Target, the YjbR protein from Actinomycetes: MGGADAEAFQRMVMDLPEVEEREHANWVSLKVRGKGFCYLAQDGQEVLLKATREEQEALVAENPAAYEVAYTSGRFGWVKVRLAEVPVDELEELVVEAWRLSAPKRLAVAYLAGRG

Starting binder, an 86-residue minibinder: GKIEEVYELFEKMSNEELKKLAEKLINPLSKRPGKIPREFIEGVKDIDSPMAIFSLLEDIVEDVEKYDPDTEEFYKIILEIIKELQ

Computed backbone of the complex, before any changes:
């Protein structure tokens, strides 16, 4: 497996504050304060990520092997990501951004300051 | 609260039930002040990914919470539809 995988993804998510996981029959939901920001497919090969509309368009245009439009709603564009096609460092940036878009501002600011 | 109850029900529903729920919400949502375009919801039948259907339903709930002055009526409608599907 080139690129990322479900283990790497789960490690990234577990580093984020106040993430709640729920297993379903077909996916794992990942939420912060009740808002979903990522979903991991049961087979561990794909994730759904929250992004801005602009970032969704950019990702799909830049690397259509890795990224696909899932849908758009409001100011967000959700992206289906093929984990094996994405470098781990790039996936981490996308996961943190998805979380940041859903997390309360004070929580996001505190987390990002601590990384610095 | 009602939003957490609804999300817990979504998480227990089958992919087919979630798809039917989204389809059954088209007409009620058309009469409410939300900002999610109707054609997006009508397109749910063409979405093959269960994760995408669930994510769409969560976005619908968030849109209602933001723009609808009578969220209790909307949650009643959702809960009645879920009850019929089970």
């Amino acid at each position: 497996m080139g690129g990322a995988d479900a283990e790497a993804f789960q490690r990234m998510v577990m580093d984020l504050p106040e993430v709640e996981e729920r297993e379903h029959a077909n996916w794992v939901s990942l939420k912060v304060r009740g808002k979903g920001f990522c979903y991991l497919a049961q087979d561990g090969q794909e994730v759904l990520l929250k992004a801005t509309r602009e970032e969704q368009e950019a990702l799909v245009a830049e690397n259509p092997a890795a990224y696909e439009v899932a849908y758009t709603s409001g100011r967000f564009g959700w992206v289906k990501v093929r984990l094996a096609e994405v470098p781990v460092d790039e996936l981490e940036e996308l996961v943190v951004e998805a979380w940041r878009l859903s997390a309360p501002k004070r929580l996001a600011v505190a987390y990002l300051a601590g990384r610095g | 609260g009602k939003i957490e109850e609804v999300y817990e029900l979504f998480e227990k529903m089958s992919n087919e039930e979630l798809k039917k729920l989204a389809e059954k919400l088209i007409n009620p949502l058309s009469k409410r002040p939300g900002k999610i375009p109707r054609e997006f919801i009508e397109g749910v039948k063409d979405i093959d990914s269960p994760m995408a259907i669930f994510s769409l339903l969560e976005d619908i709930v968030e849109d209602v919470e933001k723009y609808d002055p009578d969220t209790e009526e909307f949650y009643k409608i959702i809960l009645e539809i879920i009850k019929e599907l089970q």

The site lies mostly on the target's β-strands, where the aromatic residues H24, W27, Y39, Y71 and W78 are mixed with charged ones such as R22 and K31. The starting binder lays helix 4 (including M51, F54, S55, L56, E58 and D59) across this surface, with E11 from helix 1 and F40 from helix 3 on the flanks. All structures and binding outcomes here are computed, not measured. Each mutant is compared with the parent, meaning the best design up to that point.

The mutant F40R/E58Y underperforms the starting binder in silico. In the parent, binder F40 rests against target Y71 and T72, while binder E58 forms a salt bridge with target K31 and a hydrogen bond with target Y39. The mutant cannot be placed reliably on the target, so its contacts are unknown. Tyrosine cannot replace the charge pair and arginine puts a charge where a nonpolar ring sat, so either substitution could be responsible.

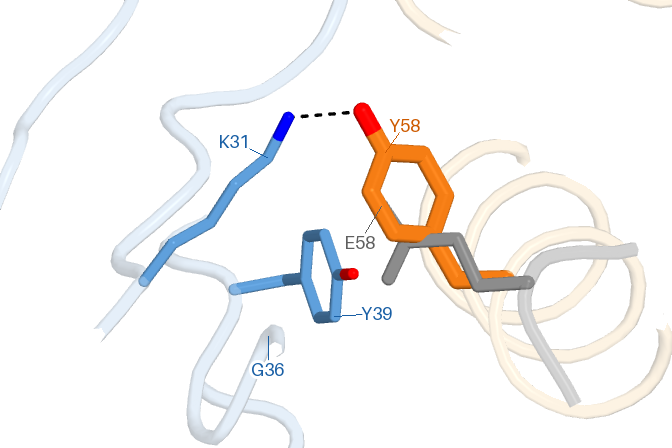
E58Y beside target K31, G36 and Y39, with the old side chain in gray, the new one in orange and target residues in blue. Throughout, dashed lines are the polar contacts of just the one model drawn; only those that persist from model to model count as bonds in the text.

M51D/S55P is expected to hurt binding, and the parent stays. Binder M51 lies in a largely hydrophobic patch of target W27, Y39, L40, A41 and L48, and binder S55 touches target Y39 and hydrogen-bonds to target Y71. No dependable model of the new complex emerges. Burying an aspartate is costly, and proline lacks the backbone NH that a helix needs, so both are plausible causes.

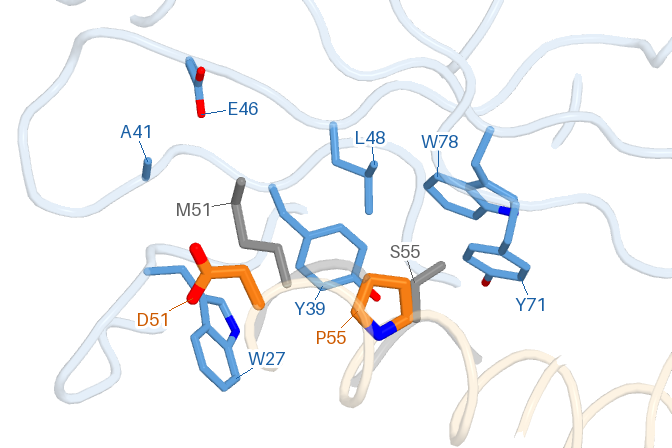
M51D/S55P laid onto the parent's pose, near target W27, Y39, A41, L48 and Y71.

With F54P, predicted affinity falls. The ring of binder F54 sits against target H24, W27 and Y39, and without it the binding mode is uncertain. Proline both removes that aromatic surface and probably distorts helix 4, two effects this mutant cannot separate. It is not kept.

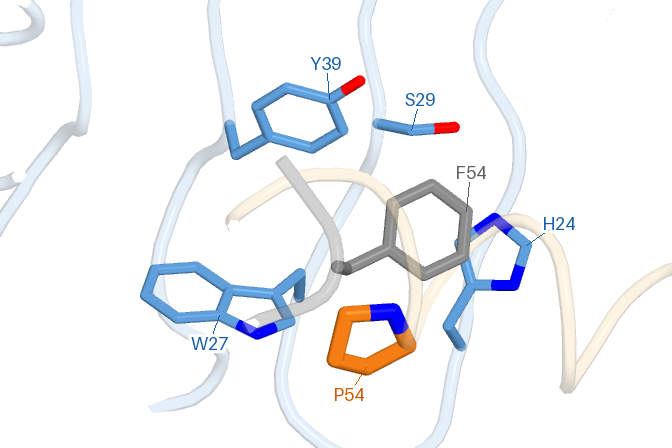
F54P with target H24, W27, S29 and Y39.

F40D/L56D is inferior by the score and is dropped. Binder F40 and L56 both lean on target Y71, and L56 also makes a backbone hydrogen bond to it. The mutant's position on the target is unresolved. A likely reading is that small, charged side chains make poor cover for a tyrosine ring.

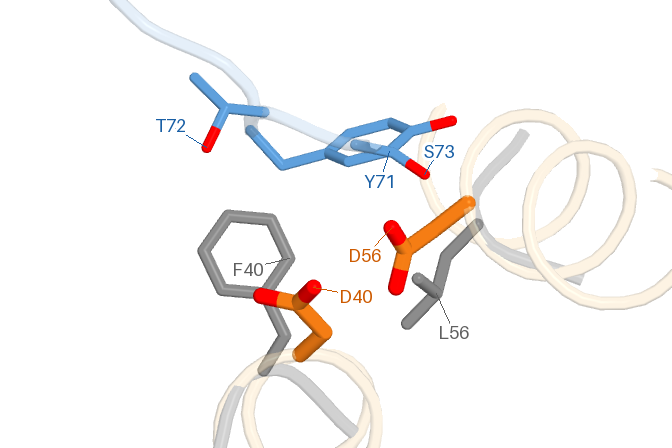
F40D/L56D superimposed on the parent's pose, with target Y71, T72 and S73.

D59E/D63E/K66R outperforms the parent in silico. Binder D59 hydrogen-bonds to target Y71, S73 and W78; the longer E59 keeps the bond to S73 and lies against all three. Binder positions 63 and 66 have no stable target contact before or after. Nearby, binder F40 trades target T72 for G74, making a backbone hydrogen bond there, and binder I41 reaches target S73, while binder P50 leaves target W27. The extra reach of E59 is a reasonable explanation, though it is not tested alone. All three substitutions are carried forward.

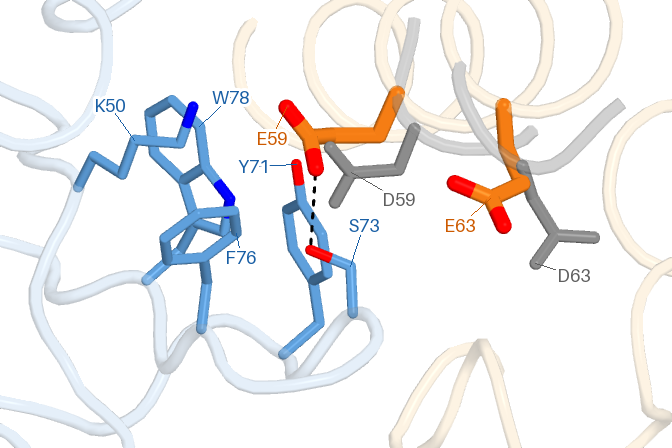
D59E/D63E with target K50, Y71, S73, F76 and W78.

Predicted affinity falls sharply with I47G/M51K/L56V, which is discarded. Binder I47 and L56 flank target Y71, and binder M51 covers target W27, Y39, L40 and A41. The mutant has no trustworthy docked structure. Glycine removes a side chain, valine is shorter and less suited to a helix than leucine, and lysine brings charge to a nonpolar patch. Any of these may contribute.

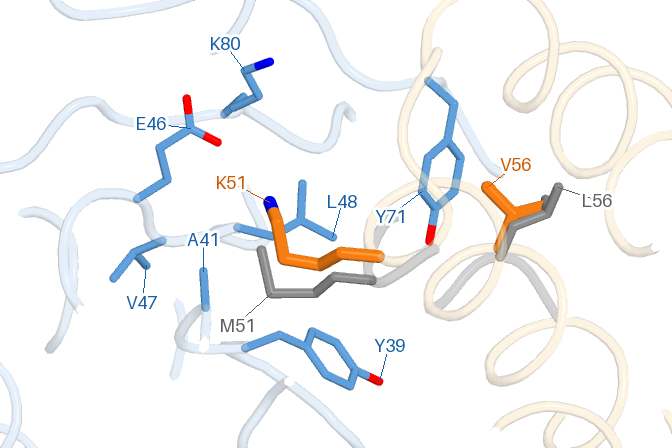
M51K/L56V laid onto the parent's pose, with target Y39, A41, E46, L48 and Y71.

E11K is predicted to be deleterious and is not adopted. In this parent, binder E11 touches and hydrogen-bonds to target H24; lysine keeps only the touch. Contacts also shift farther away: binder F40, I41 and E42 lose interactions with target T72 to G74, although binder P50 regains target W27 and binder A52 and E59 add contacts with target Y71. With target R22 and K31 nearby, a positive charge is probably unwelcome at this position.

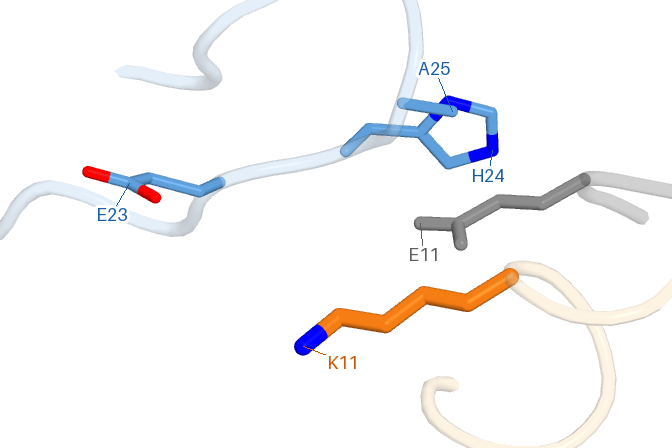
E11K next to target E23, H24 and A25.

F54Y/E59D underperforms in silico, leaving the parent unchanged. Binder Y54 keeps the phenylalanine's contacts with target H24 and W27 and adds target Y39. Binder D59, however, only grazes target Y71 and W78 and lacks the hydrogen bond that E59 makes to target S73. Contacts from binder F40, I41 and E42 to target T72 to G74 also go. This fits a preference for the longer acid at 59, but the added hydroxyl at 54 cannot be excluded.

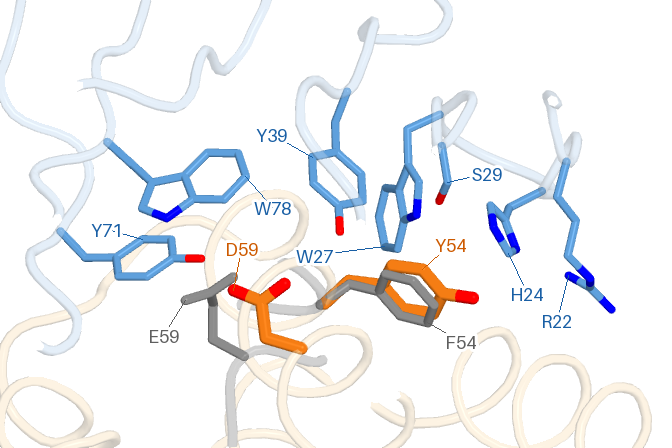
F54Y/E59D with target H24, W27, Y39, Y71 and W78.

For E42Y/E62Q, predicted affinity falls, and neither substitution is kept. Binder E42 has a salt bridge to target R53 and a backbone hydrogen bond to target T72, whereas Y42 merely brushes target Y71 and T72. Binder Q62 stays against target K35, with its hydrogen bond moving from the backbone of target G36 to that of G34. Each substitution removes an acid beside a basic target residue, which may explain the loss.

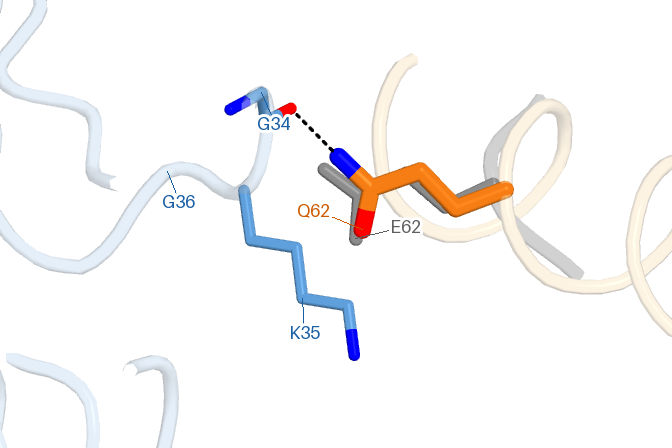
E62Q beside target G34, K35 and G36.

N15D/S55A is superior by the score and becomes the parent. Binder A55 gives up the serine's side-chain hydrogen bond to target Y71 but stays against target Y39 and Y71. Binder D15 lightly touches target N26 and W27, where N15 had no lasting contact. Elsewhere, binder E39 gains a salt bridge to target R53 and binder P50 and M51 pick up target W27 and L48, while a few flanking contacts lapse. Alanine favors a helix and may suit the aromatic surroundings, though the credit cannot be divided between the substitutions.

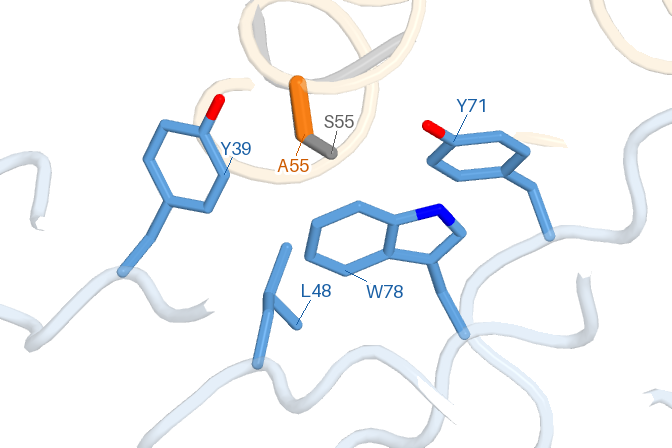
S55A among target Y39, L48, Y71 and W78.

G43S/A52Y is expected to help, and both substitutions are carried forward. Binder A52 hardly reaches target L48 and Y71. Tyrosine extends across target E46, L48, A70 and Y71 and hydrogen-bonds to E46, although binder M51 loses target L48 and binder A55 loses its backbone bond to target Y71. Binder position 43 makes no persistent contact as either residue. The contacts point to Y52 filling unused space, but serine could also steady helix 3.

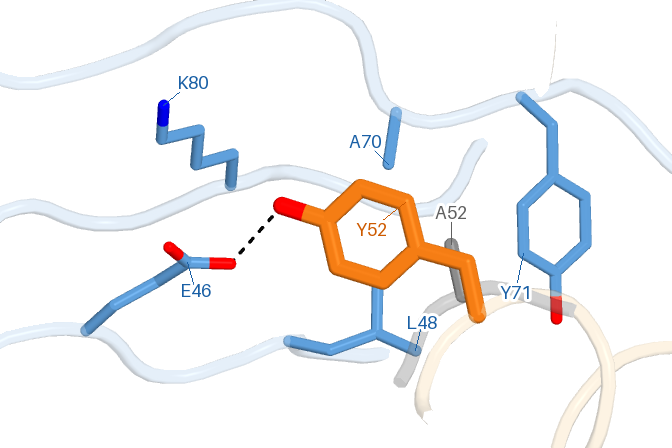
A52Y with target E46, L48, A70, Y71 and K80.

V44L/Y52I/E58Q is far inferior by the score and is set aside. Binder I52 touches target L48, Y71 and K80 but loses target E46 and A70. Binder Q58 has only glancing contacts where E58 had a salt bridge to target K31 and a hydrogen bond to target Y39. The salt bridge from binder E11 to target R22 also disappears. Binder position 44 stays off the target, so the lost polar interactions are the likelier cause.

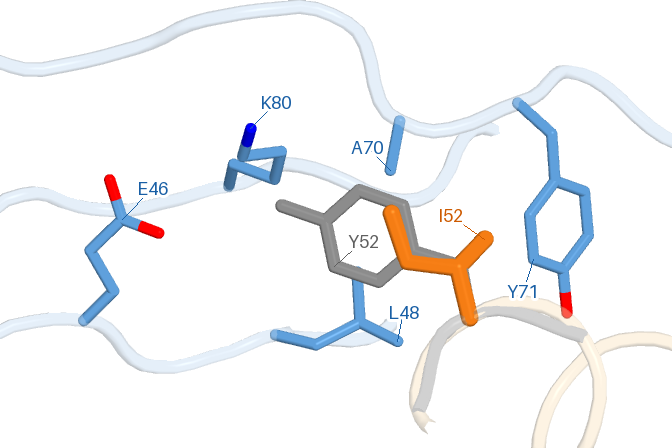
Y52I with target E46, L48, A70, Y71 and K80.

Y52F lowers predicted affinity, so tyrosine is retained. Binder F52 still covers target L48, A70 and Y71 and adds K80, but it cannot hydrogen-bond to target E46. Since only the hydroxyl is removed, this suggests that the bond to E46 is part of the tyrosine's value, beyond the surface its ring provides.

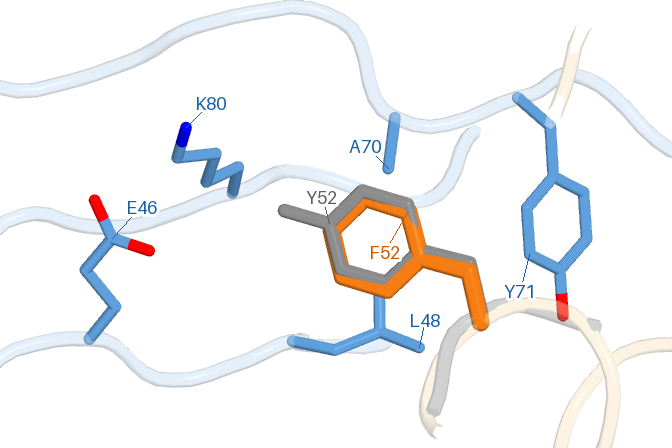
Y52F with target E46, L48, A70, Y71 and K80.

L18F/A55G is predicted to be strongly deleterious, and the parent stands. Binder L18 contacts target W27, and binder A55 contacts target Y39. The modelling finds no convincing placement for the mutant. Glycine removes the methyl group and tends to loosen a helix, while phenylalanine may crowd the tryptophan; their shares in the loss are unknown.

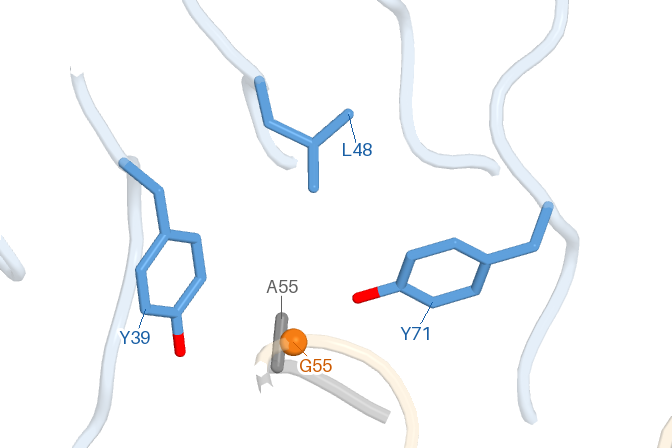
A55G near target Y39, L48 and Y71.

With V44L alone, predicted affinity rises, and this mutant becomes the parent. Neither valine nor leucine at this binder position makes a stable target contact, but neighboring S43 now touches target Y71 and binder E11 lies against target R22. The effect is presumably indirect, perhaps through leucine's greater helix propensity or a better fit within the binder. It also suggests that the earlier loss with V44L/Y52I/E58Q came from one or both of the other substitutions.

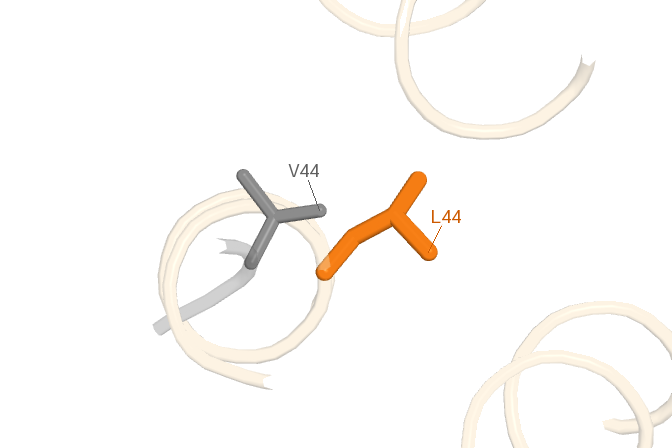
V44L, with no target residue close enough to be drawn.

E11D is predicted to be about neutral and is not carried forward. Binder E11 lies against target R22 and forms salt bridges with both R22 and K31. The shorter aspartate keeps only the bridge to R22. Taken with E11K, this suggests that charge matters more than length here.

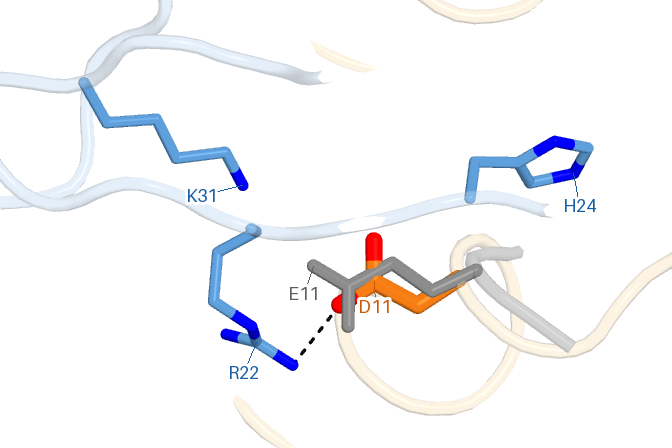
E11D with target R22, H24 and K31.

E11D/D48K performs much like the parent in silico, and the parent is kept. Binder D11 again pairs with target R22 alone, and binder F54 gains a contact with target H24. Binder position 48, in a loop, has no regular target contact with either charge, which may be why the reversal is tolerated.

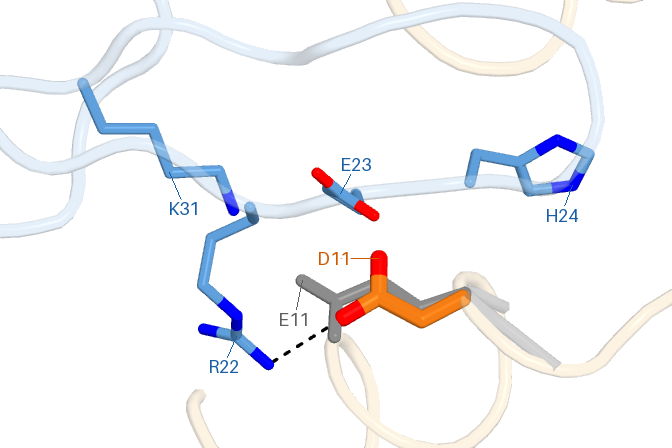
E11D with target R22, E23, H24 and K31.

F54L/L56G is expected to hurt considerably and is not retained. Binder L54 still touches target W27 and Y39, as phenylalanine does. Binder G56 keeps the backbone hydrogen bond to target Y71 but has no side chain to cover the ring. Binder E11 and E39 lose their salt bridges to target R22 and R53, and binder S43 leaves target Y71, despite new contacts from binder E8, E11 and F40. The gap and added flexibility at 56 are plausible causes, as is the smaller side chain at 54.

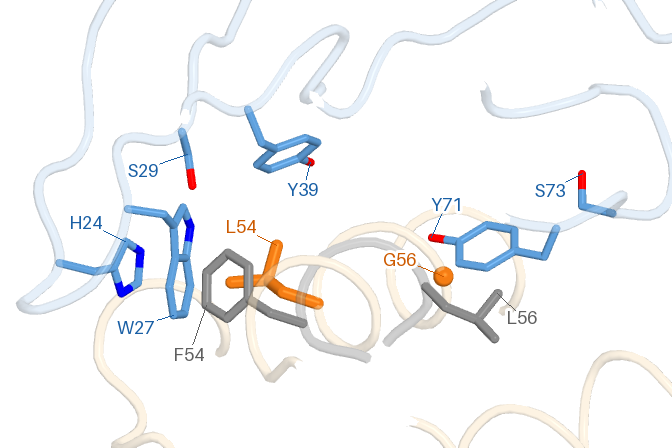
F54L/L56G with target H24, W27, Y39, Y71 and S73.

E11D/Y75L leaves predicted affinity essentially unchanged and does not replace the parent. Binder D11 holds the salt bridge to target R22 while losing the one to K31, and binder F54 again picks up target H24. Binder position 75, in helix 5, makes no steady contact with the target as either residue, consistent with the lack of effect.

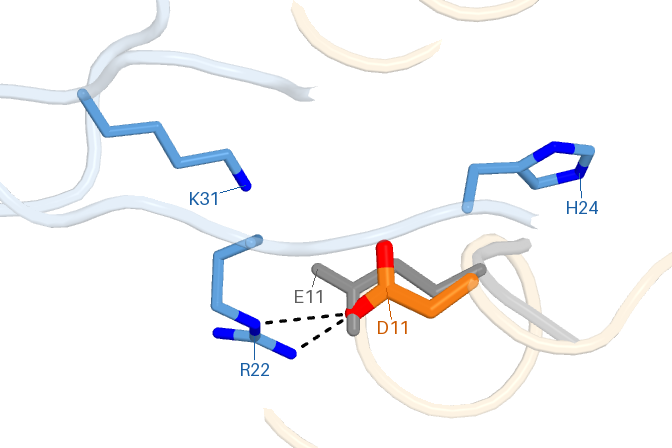
E11D beside target R22, H24 and K31.

The best design overall carries N15D/G43S/V44L/A52Y/S55A/D59E/D63E/K66R. It far outperforms the starting binder in silico, and its interface is predicted with confidence.

Final binder: GKIEEVYELFEKMSDEELKKLAEKLINPLSKRPGKIPREFIESLKDIDSPMYIFALLEEIVEEVERYDPDTEEFYKIILEIIKELQ

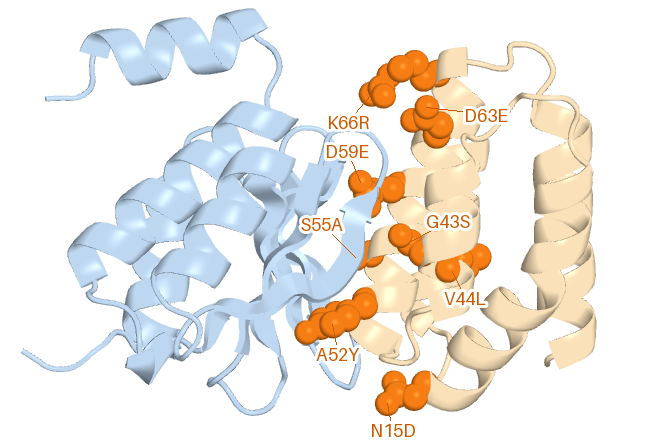
The final complex, with the target in pale blue, the binder in pale orange and side chains that differ from the start as orange spheres.

Against this target, the predictions favor an intact helix 4 with a nonpolar face. Binder M51, F54 and A55 cover target Y39, with M51 and F54 joining L18 and P50 against target W27. Binder S43, I47, Y52 and L56 surround target Y71. Position 52 does best as tyrosine, whose ring covers target L48 and A70 while its hydroxyl reaches target E46. Alanine at 55 is part of a favored pair, and leucine at 44 is expected to help without touching the target.

Around this core, the predictions favor acidic side chains. Binder position 11 accepts glutamate or aspartate opposite target R22. Binder E58 pairs with target K31, E62 with target K35 and E39 with target R53, while E59 hydrogen-bonds to target Y71, S73 and W78. Binder R66 sits near the like charge of target K35, so its presence is no evidence that arginine helps there.

The predictions disfavor proline or glycine in the contact face of helix 4, charges at binder positions 40, 51 and 56, lysine at 11, loss of the hydroxyl at 52, and removal of the acids at 42, 58 and 62. Of these, only F54P, E11K and Y52F are tested singly, so the rest are inferences from combined substitutions.